The target is the antibiotic biosynthesis monooxygenase from Pseudomonas.

Target sequence: MMTETSDSSGSTVVTEAVSIIEVQLQNEASLSCASRLSSLATTLRASPGCITYQALRSQTKRALWILAGFWESRQAMERHFGHPALSELISLLGPDSVNKVSASAFTPSGR

Starting minibinder sequence: SREERIEEGKQKLFDAIDLFADKKGGDEEKREKVKSDALPLVKLFGAYSPDYIEAFAENLRKILEQ

The predicted pose of the binder on its target:
């Protein structure tokens, strides 16, 4: 027995900022690099205001990974830039492991 | 100034990378590549505050001391 007396629309979590770090590895993703990127994403996912944080492997480009964070606010995204775990990326940036890095942040277009 | 702090933080990060490379036996080419690969992070963090670059560098240094 279920009674719905309120409207069907409720509050939903809305992404207000996205952070993207791309890492192009020189070799096919090694178990060590993949594991470290996944662990980093898991650690960062606990950050205040994080909707989700994922380490994603490209299905079309070899050895390309993305660390994608989705945030409830721009402020939450900004605060995580000071997270100690991000410095572990430098240990992955060894010249024999990483070919290229890019980093970007995004907000909604205003709609 | 903000720009001076960004540059100082970047230099602190590069010093930490040099130390890391020295421990791994890296040469000048390898350490300069790591620095170049770190610049996109410095640019992103610094767009919001030099404090994030400083934290990034200090946290890397702590990792190296372990």
């Amino acid at each position: 027995m279920m009674t719905e007396t309120s409207d069907s629309s409720g509050s939903t979590v809305v992404t207000e900022a996205v952070s993207i770090i791309e890492v192009q590895l020189q070799n096919e993703a090694s178990l060590s690099c993949a594991s470290r990127l996944s662990s980093l994403a898991t650690t960062l996912r606990a950050s205040p205001g994080c909707i989700t944080y994922q380490a994603l492997r490209s299905q079309t480009k070899r050895a390309l990974w993305i660390l994608a964070g989705f945030w409830e606010s721009r402020q939450a995204m900004e605060r995580h830039f000071g997270h100690p775990a991000l410095s572990e990326l430098i240990s992955l940036l060894g010249p024999d492991s990483v070919n290229k890095v890019s980093a970007s942040a995004f907000t909604p277009s205003g709609r | 100034s903000r720009e001076e702090r960004i540059e100082e933080g970047k230099q602190k990060l590069f010093d930490a990378i040099d130390l890391f490379a020295d421990k791994k036996g890296g040469d000048e080419e390898k350490r300069e590549k790591v620095k170049s690969d770190a610049l996109p992070l410095v640019k992103l963090f610094g767009a919001y505050s030099p404090d994030y670059i400083e934290a990034f560098a200090e946290n890397l240094r702590k990792i190296l001391e372990q």

Every structure and binding outcome here is computed rather than measured.

## Trial 1: D37I

In the starting binder, Asp37 on helix 2 touches target Val101. D37I likely scores better against the target and becomes the current lead. Isoleucine reaches target Val98 as well as Val101. A nonpolar partner for these valines may help in this background, though contacts also shift elsewhere.

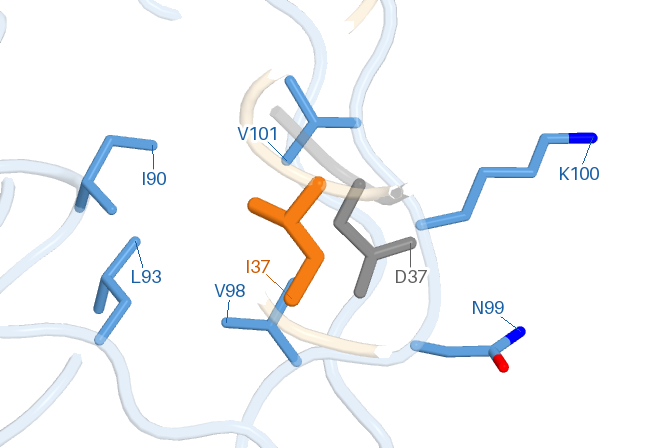
D37I near target Val98 and Val101, with the old side chain gray, the new one orange and target residues blue. Throughout, dashed lines are the polar contacts of just the one model drawn; the text counts only contacts that most of the models share.

## Trial 2: Y52M

Binder Tyr52, on helix 3, lies against target Glu78, Arg79 and Phe81. After Y52M, the binder is predicted to hold on far more loosely than the current lead. Methionine touches only target Gly82, suggesting that it cannot replace the ring's broad surface.

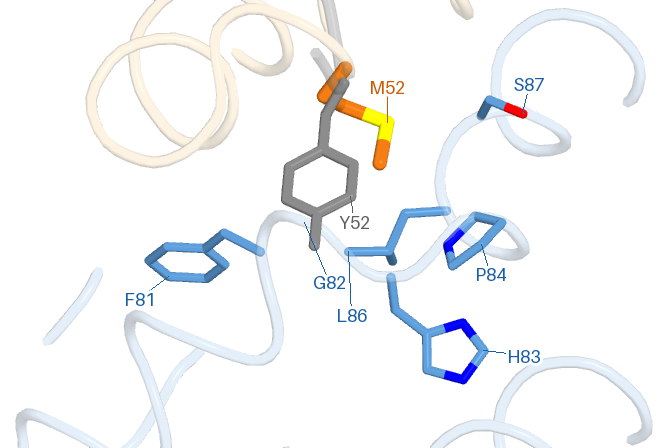
Y52M near target Phe81 and Gly82, with the old binder laid onto the new pose.

## Trial 3: G26Y

Gly26, in a binder loop, has no consistent target contact. G26Y strengthens predicted binding and joins D37I in the current lead. Tyrosine meets target Pro95, and the gain may come from the favorable packing of aromatic rings against proline.

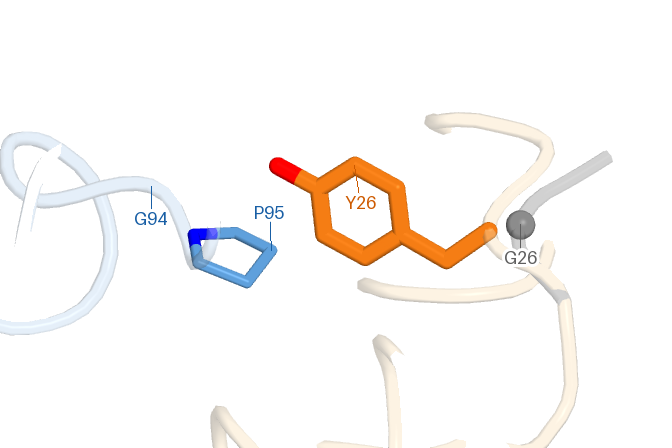
G26Y beside target Gly94 and Pro95.

## Trial 4: I37D

This mutation restores aspartate where binder Ile37 touches target Val98 and Val101. Its computed score is about level with the current lead, which keeps isoleucine. Aspartate contacts target Leu93 and Val101, and new packing elsewhere may compensate. Isoleucine's earlier advantage seems to depend on context.

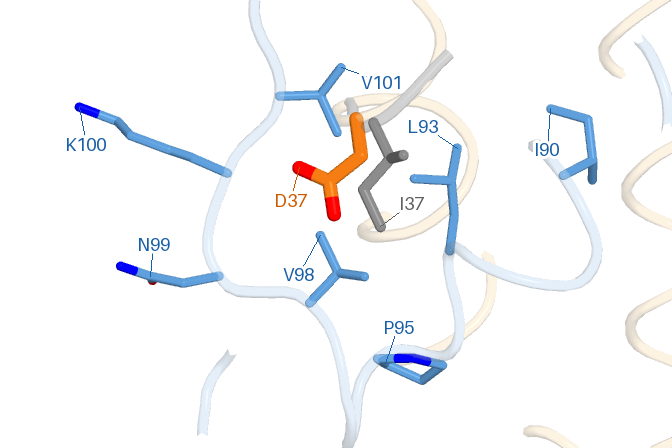
I37D among target Leu93, Val98 and Val101.

## Trial 5: P40W

Binder Pro40, on helix 2, rests on target strand residues Val101 and Ser102. With P40W, the modelled grip is looser than the current lead's. Tryptophan keeps both contacts and adds a hydrogen bond to the backbone of target Val101, so its own contacts do not explain the loss.

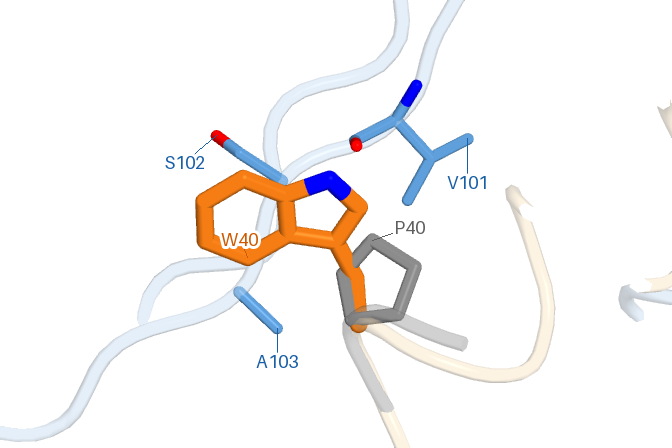
P40W beside target Val101, Ser102 and Ala103.

## Trial 6: L44A/I63N

Binder Leu44, on helix 2, touches target Phe81, Ala103 and Ser104, while binder Ile63, on helix 3, touches target Ser87 and Glu88. L44A/I63N greatly weakens predicted binding. Alanine retains only target Ala103, and asparagine hydrogen-bonds to target Ser87 and Ser91. Lost nonpolar packing may outweigh the new bonds, but neither mutation can be blamed alone.

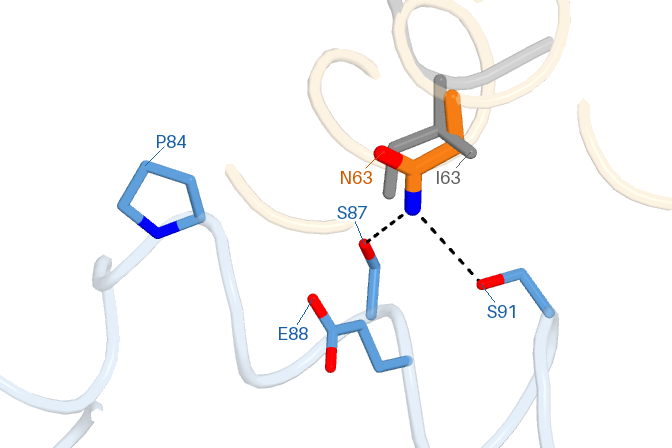
I63N near target Ser87, Glu88 and Ser91.

## Trial 7: Y52V

In the current lead, binder Tyr52 contacts target Glu78 and Phe81. The computed score for Y52V is far worse. Valine reaches only Phe81. As with methionine, a smaller nonpolar side chain seems unable to cover this target helix the way tyrosine does.

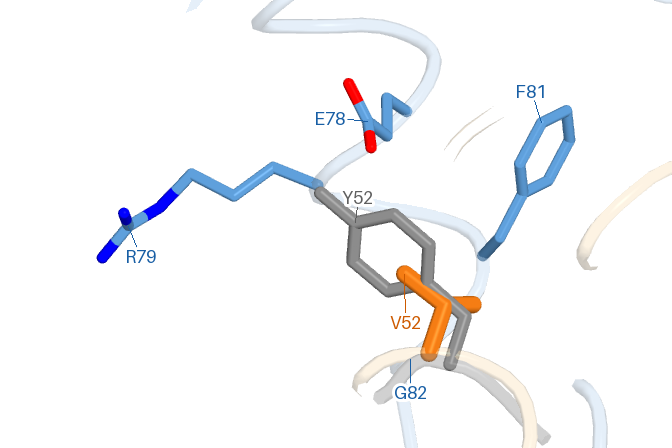
Y52V near target Glu78, Arg79 and Phe81.

## Trial 8: Y48F

Binder Tyr48, on helix 2, sits against target Met77, Glu78 and Phe81. After Y48F, the binder is expected to hold on about as tightly as the current lead, so tyrosine stays. Phenylalanine preserves those contacts and adds target Ala105, suggesting that the hydroxyl is dispensable.

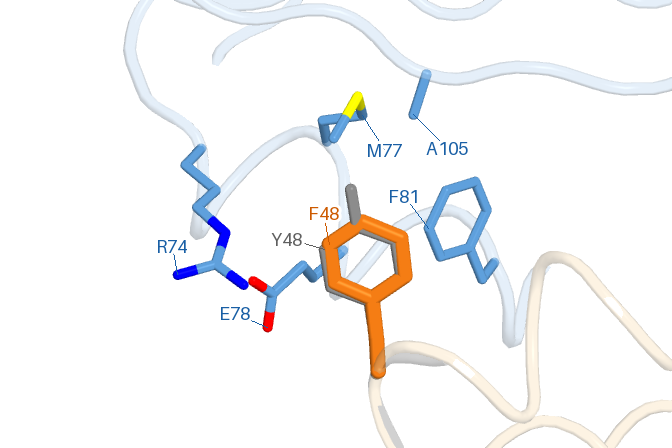
Y48F among target Met77, Glu78, Phe81 and Ala105.

## Trial 9: N59Q

Binder Asn59, on helix 3, touches target Pro84 and hydrogen-bonds to the backbone of target Gly82. N59Q weakens modelled binding. Glutamine keeps the proline contact but loses the bond, perhaps because its extra carbon puts the amide out of position.

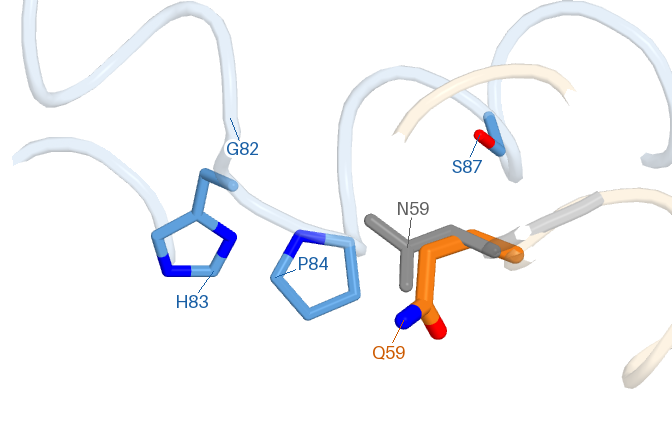
N59Q beside target Gly82 and Pro84.

## Trial 10: F45S

Binder Phe45, on helix 2, nestles against target Phe81 and Leu86. F45S likely scores far below the current lead. Serine only grazes Phe81, and such a small, polar residue probably leaves this hydrophobic patch poorly covered.

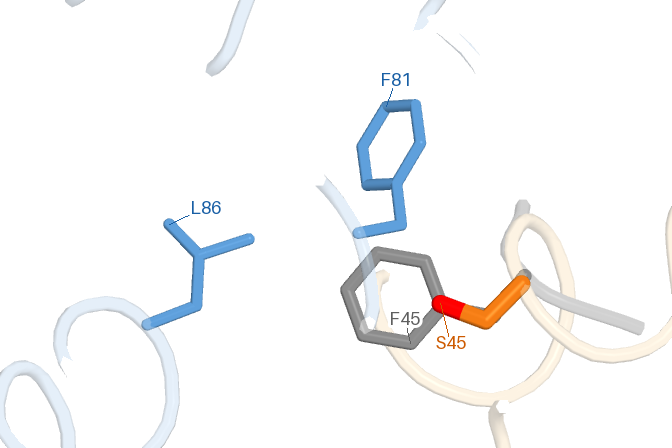
F45S near target Phe81 and Leu86.

## Trial 11: K30E/L44F

On helix 2, binder Lys30 touches target Pro95 and forms a salt bridge with target Asp96. Binder Leu44 meets target Phe81, Ala103 and Ser104. After K30E/L44F, the predicted hold is looser than the current lead's. Glutamate keeps the proline contact but loses the bridge, while phenylalanine adds target Ala105. Repulsion from Asp96 is a plausible cause, though the pairing leaves it unproven.

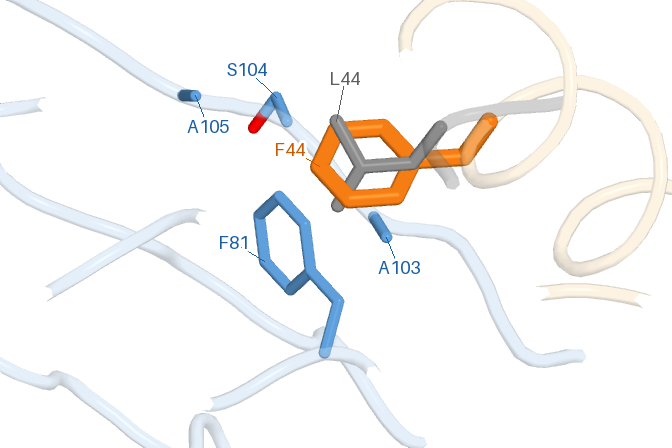
L44F among target Phe81, Ala103, Ser104 and Ala105.

## Trial 12: Y48K

The ring of binder Tyr48 spans target Met77, Glu78 and Phe81. Y48K is predicted to weaken binding. Lysine gains a salt bridge with target Glu78 but loses Met77. Since phenylalanine is tolerated, ring packing appears more valuable here than a charge pair.

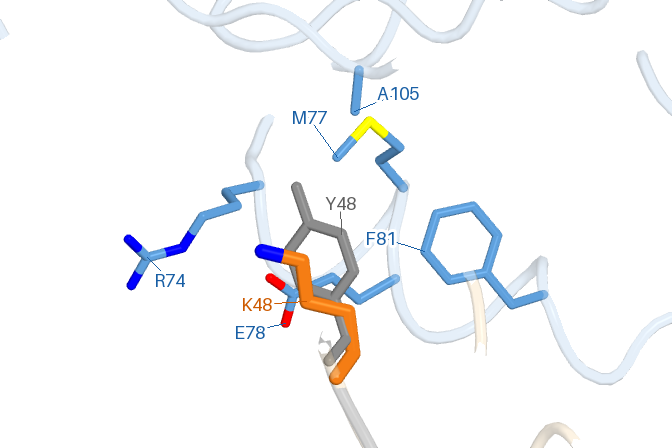
Y48K near target Met77, Glu78 and Phe81.

## Trial 13: K33Q

Binder Lys33, on helix 2, touches target Pro95 and Asn99 and hydrogen-bonds to the latter's backbone. K33Q likely scores about the same as the current lead and is not carried forward. Glutamine still touches Pro95 and bonds to the backbone of target Val98 instead, which may be an even trade.

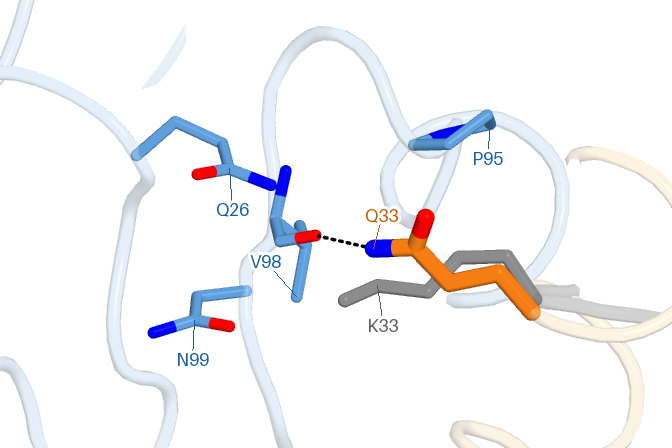
K33Q beside target Pro95, Val98 and Asn99.

## Trial 14: A55L

Binder Ala55, on helix 3, just brushes target Gly82 and Ser87. With A55L, the modelled hold is about as tight as the current lead's, and alanine stays. Leucine settles against Gly82, but that contact apparently adds little.

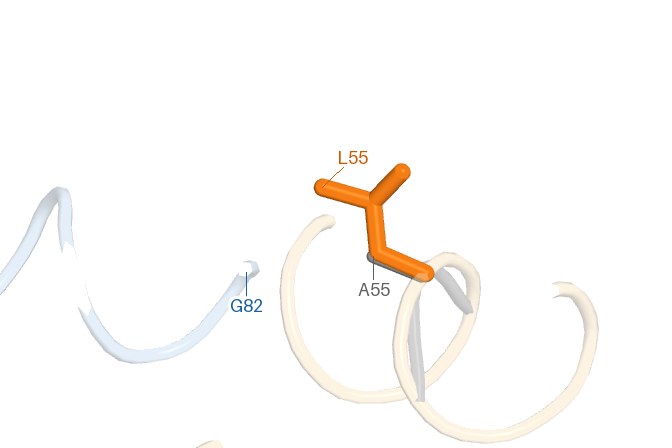
A55L beside target Gly82.

## Trial 15: F20L/L41Y

Binder Phe20, on helix 1, touches target Ser91, and binder Leu41, on helix 2, touches target Ile21. F20L/L41Y strengthens predicted binding, and both mutations enter the current lead. Leucine contacts target Ile90 and Ser91, while tyrosine spans target Ile21, Leu89, Ile90 and Val101. Fuller coverage of this hydrophobic surface probably helps, though each mutation's share is unknown.

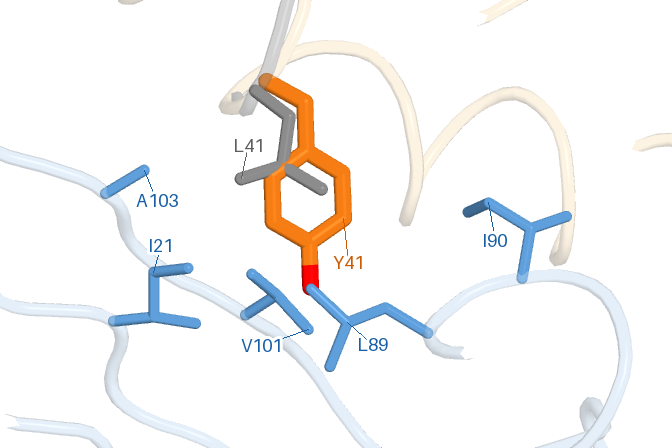
L41Y among target Ile21, Leu89, Ile90 and Val101.

## Trial 16: Y26L/N59W

Binder Tyr26 rests on target Pro95, and binder Asn59 on target Pro84. The computed score for Y26L/N59W is far worse than the current lead's. The variant cannot be placed reliably on the target, so there are no trustworthy contacts to explain the drop or assign it to either mutation.

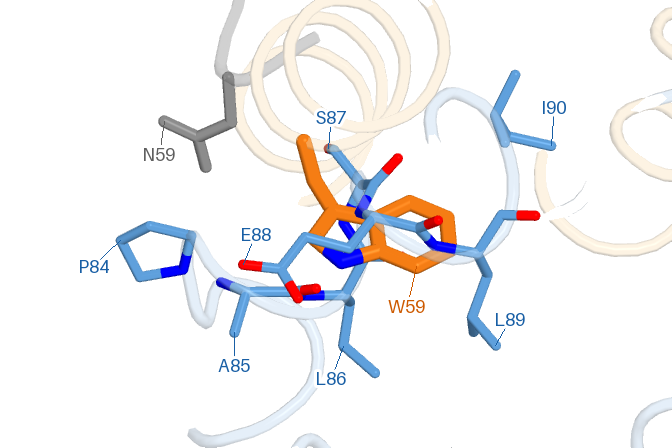
N59W near target Pro84 and Ser87, with the variant laid onto the earlier design's pose.

## Trial 17: F56Q

Binder Phe56, on helix 3, presses against target Leu86, Ser87 and Ile90, and its backbone hydrogen-bonds to that serine. After F56Q, the binder is predicted to hold on far more loosely. Glutamine adds hydrogen bonds to target Ser87 and the backbones of target Phe81 and His83, but keeps only the Leu86 packing. Those bonds probably cannot repay the loss of a large hydrophobic ring.

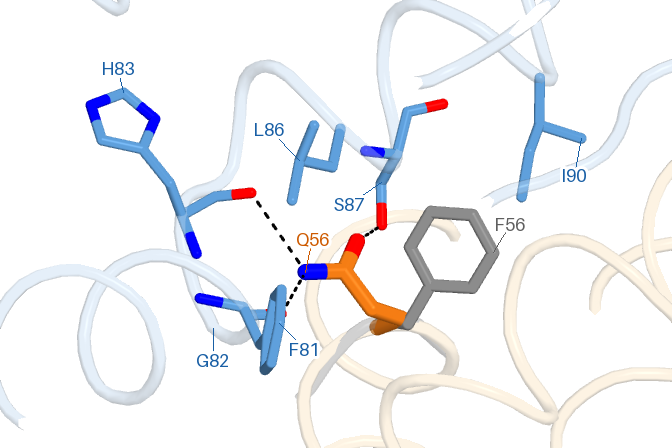
F56Q among target Phe81, His83, Leu86, Ser87 and Ile90.

## Trial 18: K33R/F45I

Binder Lys33 now touches target Pro95 and Asn99 and bonds to the backbones of target Pro95 and Val98. Binder Phe45 contacts target Phe81. K33R/F45I sharply weakens predicted binding. Arginine retains only the Pro95 interactions. Isoleucine still meets Phe81, but binder Tyr41 loses target Leu89 and Ile90. Disturbed packing nearby may contribute, though the two mutations' effects cannot be separated.

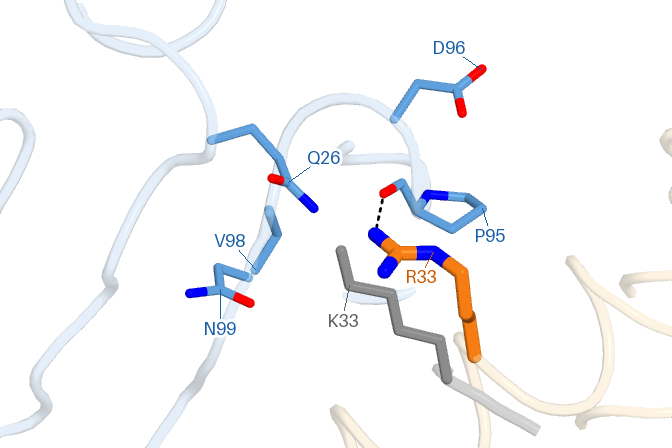
K33R near target Pro95, Val98 and Asn99.

## What this target wants

The best design is the one from trial 15, carrying F20L/G26Y/D37I/L41Y. Its interface is confidently modelled, and its predicted binding is far better than the start's.

Final sequence: SREERIEEGKQKLFDAIDLLADKKGYDEEKREKVKSIALPYVKLFGAYSPDYIEAFAENLRKILEQ

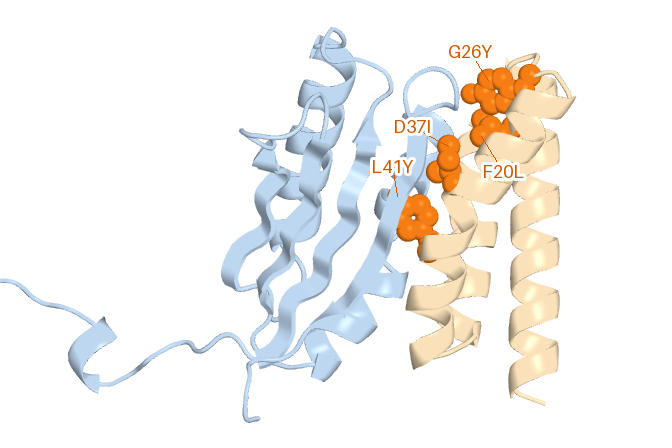
The final complex, with the target pale blue, the binder pale orange and the side chains of F20L/G26Y/D37I/L41Y as orange spheres.

The predictions favor aromatic rings at binder positions 45, 48, 52 and 56, covering the target's helical surface around Phe81, Leu86 and Ile90. Position 48 accepts tyrosine or phenylalanine, while every variant that removes one of the other three rings fares far worse.

Around this core, they favor binder Tyr26 against target Pro95, and binder Leu20 and Tyr41 together around target Ile90. Isoleucine at binder position 37 helps in only one of two backgrounds. Among the binder's polar residues, position 59 prefers asparagine to glutamine, and position 33 accepts lysine or glutamine. Binder Lys30, Leu44 and Ile63 look worth keeping, although that evidence comes only from paired mutations.

The predictions argue against trading the core rings for smaller or polar side chains, even where a hydrogen bond or salt bridge comes in return. Extra bulk is no guarantee either: tryptophan at binder position 40 weakens predicted binding, and leucine at 55 leaves it about unchanged.